User: The target is 4,5-DOPA dioxygenase extradiol: MTPLVKDIIMSSTRMPALFLGHGSPMNVLEDNLYTRSWQKLGMTLPRPQAIVVVSAHWFTRGTGVTAMETPPTIHDFGGFPQALYDTHYPAPGSPALAQRLVELLAPIPVTLDKEAWGFDHGSWGVLIKMYPDADIPMVQLSIDSSKPAAWHFEMGRKLAALRDEGIMLVASGNVVHNLRTVKWHGDSSPYPWATSFNEYVKANLTWQGPVEQHPLVNYLDHEGGTLSNPTPEHYLPLLYVLGAWDGQEPITIPVEGIEMGSLSMLSVQIG
The starting binder is a nanobody: DVQLVESGGGLVQPGGSLRLSCAASESYFSLFTMAWYRQGPGEQRELVAVIYRYGNTRYADSVKGRFTISRDNAKNMVYLLMSNLRPEDTAVYYCNRYPSGPWGQGTQVTVSS
Where do they meet?

Advisor: Mostly at target loops, including His57 to Arg61, Ile74 to Gly78, Glu115 to Trp117 and Thr231 to His234. Numbering is sequential along each chain, with no antibody scheme. All structures and binding effects here are model predictions, and experiments might show otherwise. Each variant is compared with the working design, the best so far.

User: What about tyrosine in place of the nanobody's Leu31, with glycine in place of Ser100?

Advisor: The predicted effect is strongly negative. Leu31, in CDR1, rests against target Phe59, Thr231 and Glu233, while Ser100, in CDR3, only grazes the target. The variant has no reliable pose, so its contacts are unknown.

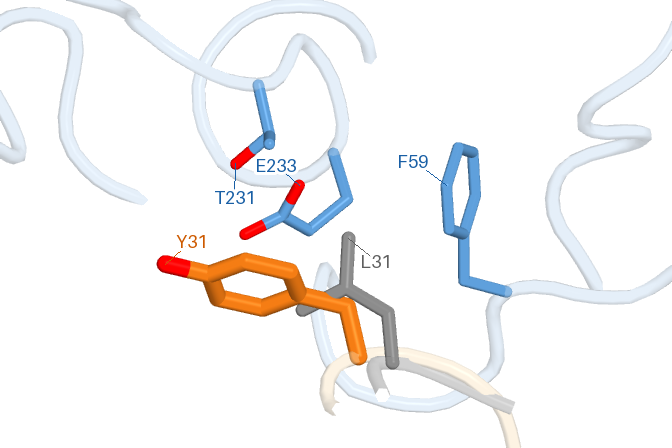
Tyrosine in place of Leu31, with the old side chain gray, the new one orange, and target Phe59, Thr231 and Glu233 blue. In every panel, a dashed line is a polar contact in that particular model; the discussion ignores those that don't recur across predictions.

User: Glycine in place of Asn56?

Advisor: That is expected to hurt. This CDR2 asparagine hydrogen-bonds to the target backbone at His75 and Phe77. Glycine has no side chain to do so, which may matter in this design, though the resulting pose is uncertain.

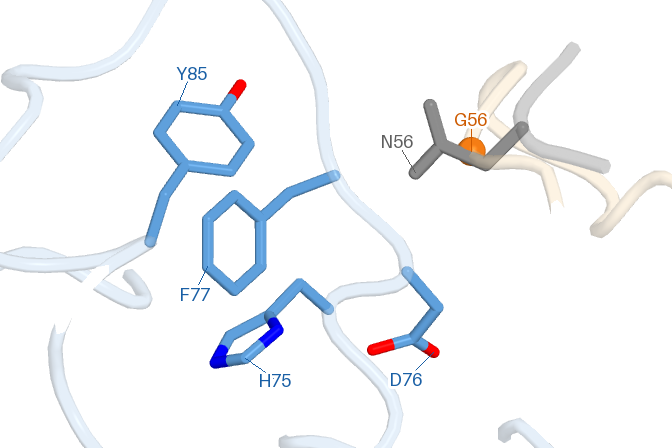
Glycine in place of Asn56, near target His75, Asp76 and Phe77.

User: Tyrosine in place of Phe32, and aspartate in place of Pro99?

Advisor: Together they are expected to hurt badly. Phe32 contacts target Phe59, Thr60 and Ser145, and Pro99 meets target Trp58, Thr60 and Thr111. Both edits add polarity to packed positions, but no dependable pose shows whether that is the trouble.

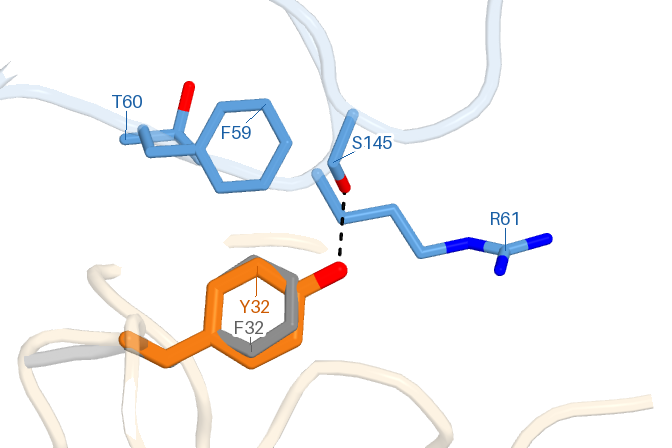
Tyrosine in place of Phe32, near target Phe59, Thr60 and Ser145.

User: Phenylalanine in place of Leu31, glycine in place of Pro99 and leucine in place of Ser100?

Advisor: The effect is predicted to be very negative, with no settled pose. The ring might crowd target Phe59, or glycine might loosen CDR3 beside target Trp58.

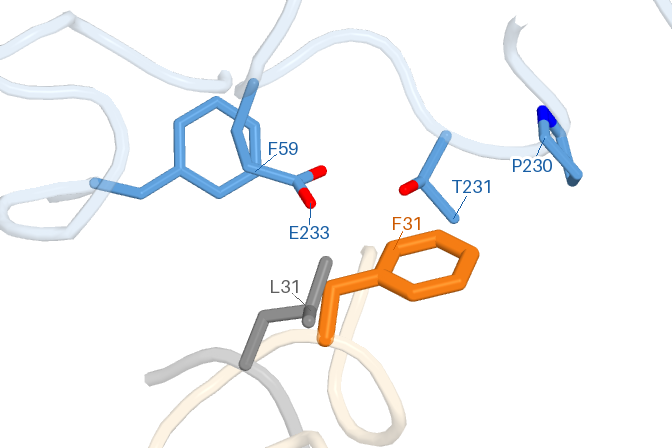
Phenylalanine in place of Leu31, near target Phe59, Thr231 and Glu233.

User: Leucine in place of Phe32, with threonine in place of Tyr52?

Advisor: Expect this pair to hurt considerably. Tyr52, in CDR2, lies against target Ile74 and Trp117 and hydrogen-bonds to the Ala116 backbone. Threonine probably cannot reach as far, but the pose is unresolved and Phe32 changes too.

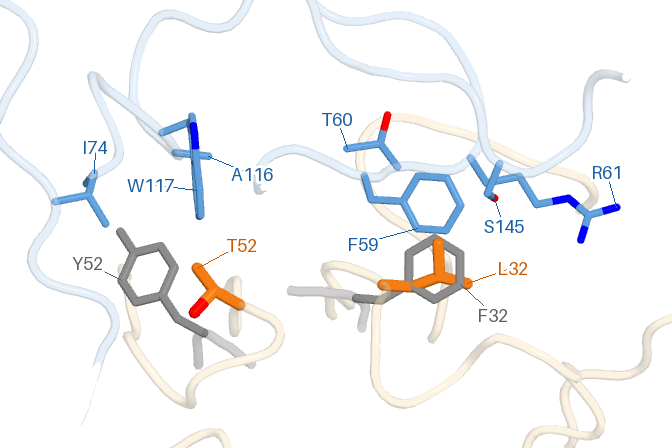
Leucine in place of Phe32 and threonine in place of Tyr52, near target Phe59, Ile74 and Trp117.

User: Phenylalanine in place of Tyr28, tyrosine in place of Leu31 and tyrosine in place of Phe32?

Advisor: A large negative effect is predicted. All three original CDR1 residues touch target Phe59, with Tyr28 also covering Thr231 and Pro232. Reshaping them together may spoil the fit, though the variant cannot be placed reliably.

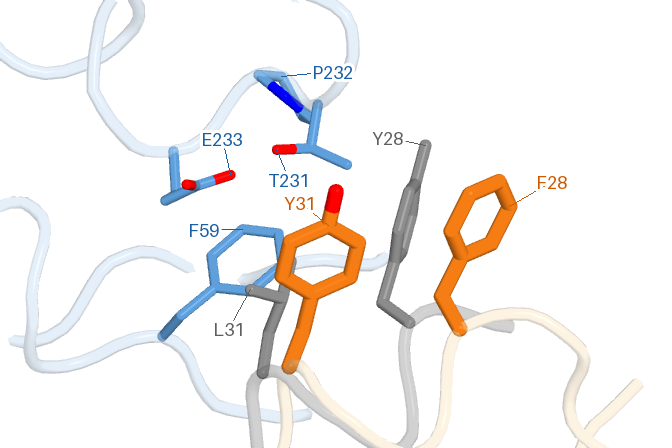
Tyrosine in place of Leu31 and phenylalanine in place of Tyr28, overlaid on the earlier pose near target Phe59, Thr231 and Pro232.

User: Leucine in place of Phe32, plus asparagine in place of Thr33?

Advisor: This is expected to hurt a lot. Thr33 leans on target Trp117, and the more polar asparagine may suit that ring less well. Without a trustworthy pose, neither edit can be singled out.

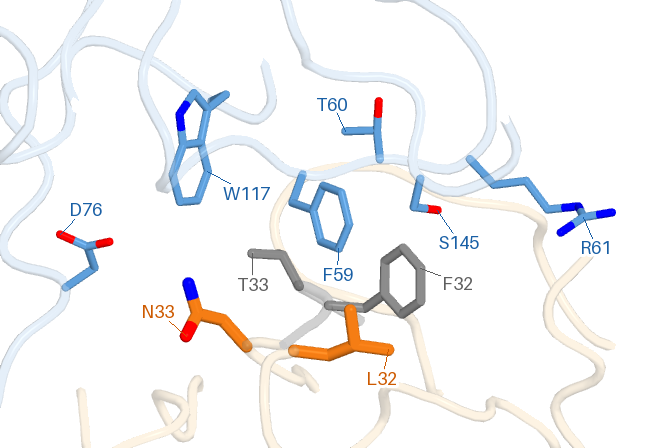
Leucine in place of Phe32 and asparagine in place of Thr33, near target Phe59 and Trp117.

User: Leucine in place of Arg58, and tryptophan in place of Tyr98?

Advisor: The prediction is sharply negative, and the pose unclear. Arg58 touches target Pro72. Tyr98, in CDR3, sits against target Asp113, Ala116 and Trp117, hydrogen-bonding to Asp113 and the Ala116 backbone. Tryptophan may be too bulky there.

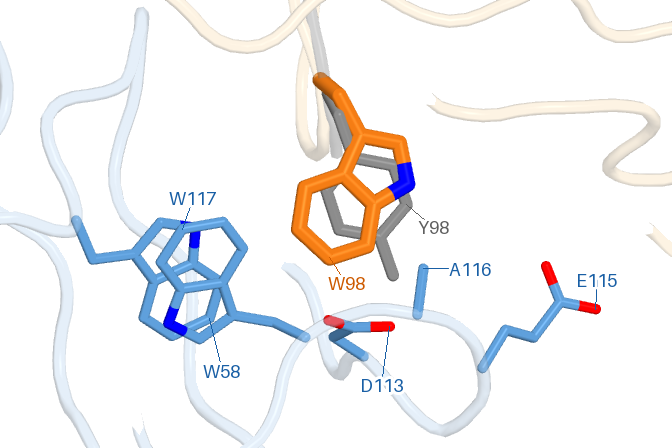
Tryptophan in place of Tyr98, overlaid on the earlier pose near target Asp113, Ala116 and Trp117.

User: Leucine in place of Phe32, leucine in place of Tyr54 and histidine in place of Pro99?

Advisor: They are expected to hurt greatly. Tyr54 lies on target Asp76 and Phe77, so packing changes in every CDR at once. No convincing pose emerges to separate the effects.

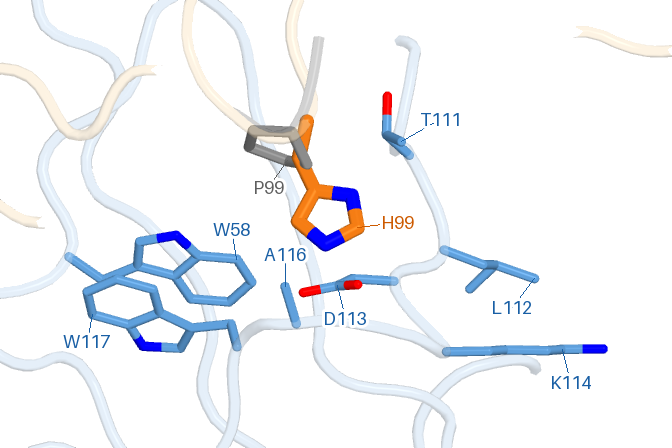
Histidine in place of Pro99, overlaid on the earlier pose near target Trp58, Thr111 and Asp113.

User: Aspartate in place of Tyr52?

Advisor: Its predicted effect is negative. The pose is doubtful, but the ring against target Ile74 and Trp117 is gone, and a negative charge near target Asp76 could add repulsion.

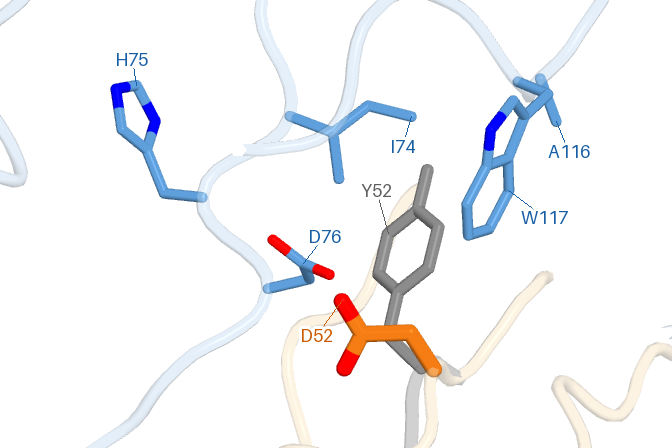
Aspartate in place of Tyr52, overlaid on the earlier pose near target Ile74, Asp76 and Trp117.

User: Histidine in place of Tyr28, glutamine in place of Tyr52 and histidine in place of Asn56?

Advisor: This set is expected to hurt severely, and its placement is uncertain. It gives up tyrosine packing at target Phe59 and Trp117 and alters the partner of the His75 backbone; any of these could contribute.

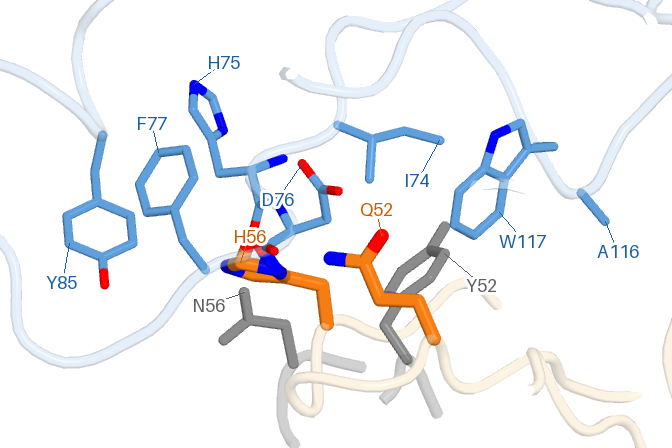
Glutamine in place of Tyr52 and histidine in place of Asn56, near target Ile74, His75 and Trp117.

User: Proline in place of Arg53, with leucine in place of Tyr98?

Advisor: The predicted effect is strongly positive, and this becomes the working design. Arg53's backbone-directed hydrogen bond to target His57 disappears, and Pro53 only brushes Asp76. Leu98 keeps contact with target Ala116 but lacks tyrosine's hydrogen bonds. Meanwhile, Tyr52 and the Tyr54 backbone engage target Asp76, and Asn56 loses its bond to Phe77. CDR2 may settle better, although the credit belongs to the pair.

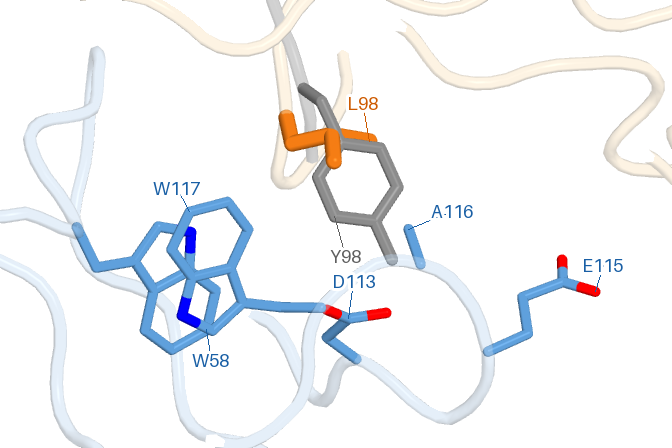
Leucine in place of Tyr98, near target Asp113, Ala116 and Trp117.

User: Glutamine in place of Arg97?

Advisor: It is expected to help, and is carried forward. Arg97, in CDR3, presses against target Arg61, pairing like charges. Neutral glutamine keeps that contact and hydrogen-bonds to Arg61's backbone, plausibly relieving repulsion. Leu98 also gains contact with target Trp117 and bonds through its backbone to Trp58, while some contacts at Glu115 and Ala116 are lost.

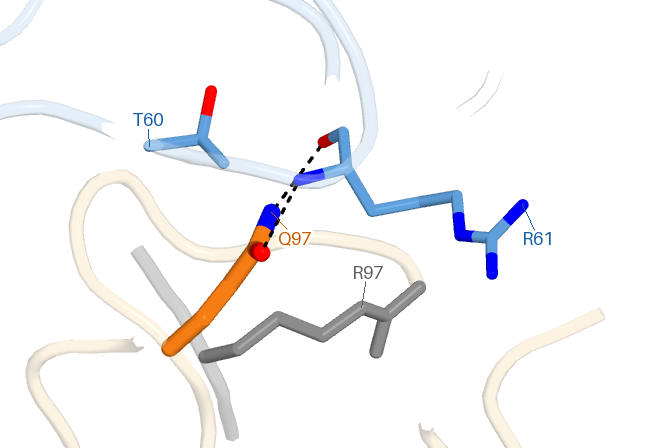
Glutamine in place of Arg97, near target Thr60 and Arg61.

User: Arginine in place of Gln97, tyrosine in place of Leu98 and isoleucine in place of Pro99?

Advisor: Those are expected to hurt substantially. Tyr98 regains its bond to target Asp113 and Ile99 spreads onto Gly64 and Asp113, but position 98 loses its hold on Trp58 and Trp117. The positive charge also returns beside target Arg61, which may outweigh the added contacts.

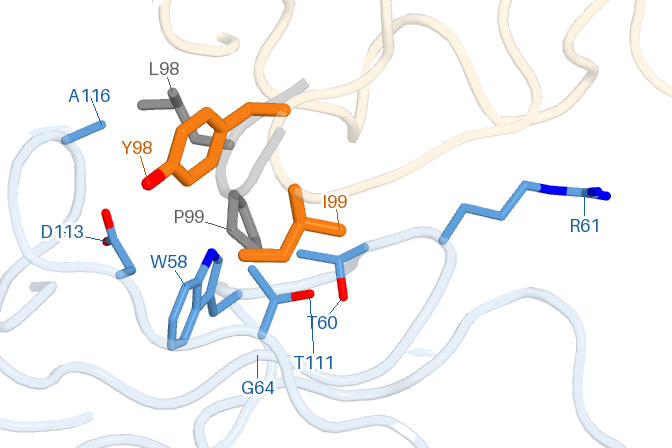
Isoleucine in place of Pro99 and tyrosine in place of Leu98, near target Trp58, Thr111 and Asp113.

User: Serine in place of Thr33, and tyrosine in place of Pro99?

Advisor: The predicted effect is neutral, so the working design stays. Tyr99 adds a hydrogen bond to target Asp113 and a backbone bond with Arg61. However, Ser33 scarcely reaches target Trp117, and Gln97 and Leu98 lose their bonds to Arg61 and Trp58. Gains and losses may cancel.

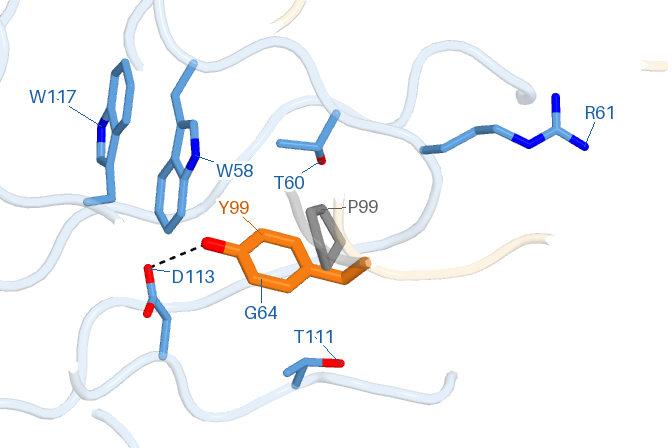
Tyrosine in place of Pro99, with the earlier binder overlaid on the new pose near target Trp58, Arg61 and Asp113.

User: Valine in place of Leu31?

Advisor: Valine is expected to hurt. It touches the same target Phe59, Thr231 and Glu233, so the contacts do not explain why. Leucine's shape may simply fit better.

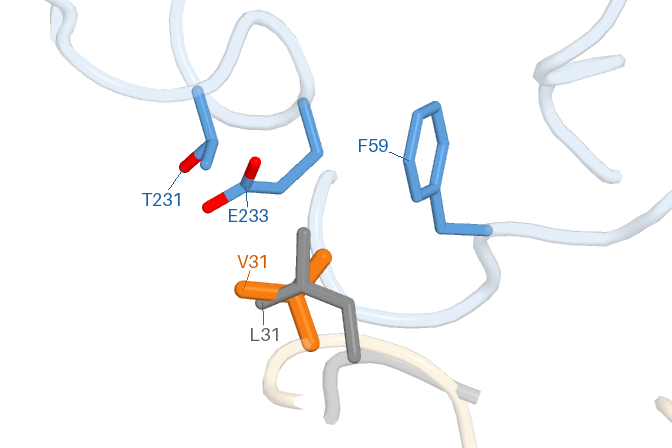
Valine in place of Leu31, near target Phe59, Thr231 and Glu233.

User: Isoleucine in place of Phe32, glycine in place of Asn56 and proline in place of Ser100?

Advisor: The predicted effect is positive, and all three are kept. Ile32 retains only target Phe59, Gly56 gives up the bond to His75, and Pro100 makes no lasting contact. Yet Tyr54 now meets target His57 and His234 and hydrogen-bonds to Glu233, suggesting a shift in CDR2. Gly56 alone is unfavorable in the starting design, so its effect may depend on context, or the other edits may compensate.

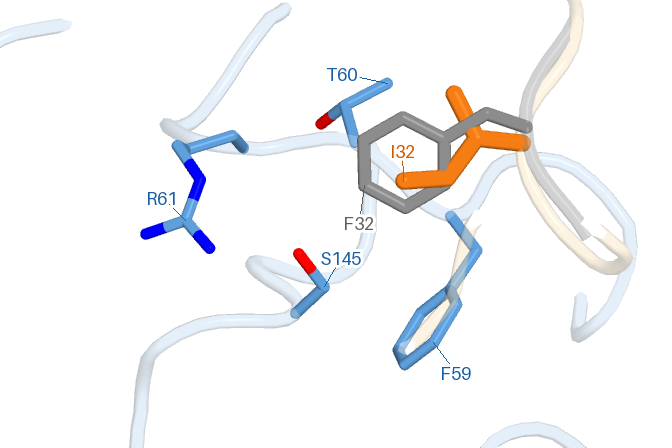
Isoleucine in place of Phe32, near target Phe59, Thr60 and Arg61.

User: Which design is best overall?

Advisor: That last variant, with Ile32, Pro53, Gly56, Gln97, Leu98 and Pro100. It has a confidently modelled interface and is predicted to bind far better than the start: DVQLVESGGGLVQPGGSLRLSCAASESYFSLITMAWYRQGPGEQRELVAVIYPYGGTRYADSVKGRFTISRDNAKNMVYLLMSNLRPEDTAVYYCNQLPPGPWGQGTQVTVSS

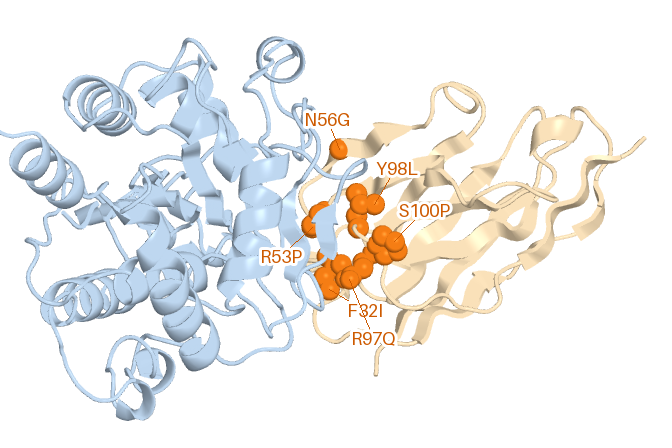
The final complex, with the target pale blue, the binder pale orange and side chains that differ from the start as orange spheres.

User: What does this target want from a binder?

Advisor: The predictions favor nonpolar packing around target Phe59, supplied by Tyr28, Leu31 and Ile32, and around Trp117, supplied by Thr33, Tyr52 and Leu98. Tyr54 offers a ring to target His57 and His234 and a hydrogen bond to Glu233, while Pro99 covers Trp58 and Thr111. Beside target Arg61, they favor neutral, polar Gln97, with Glu26 providing a salt bridge.

They argue against positive charge at binder position 97, aspartate at 52 and valine at 31. Aromatics at 31 and 98 also look unpromising, and the prolines at 53 and 100 useful, but those edits come only in combinations. Extra contacts alone do not ensure better predicted binding.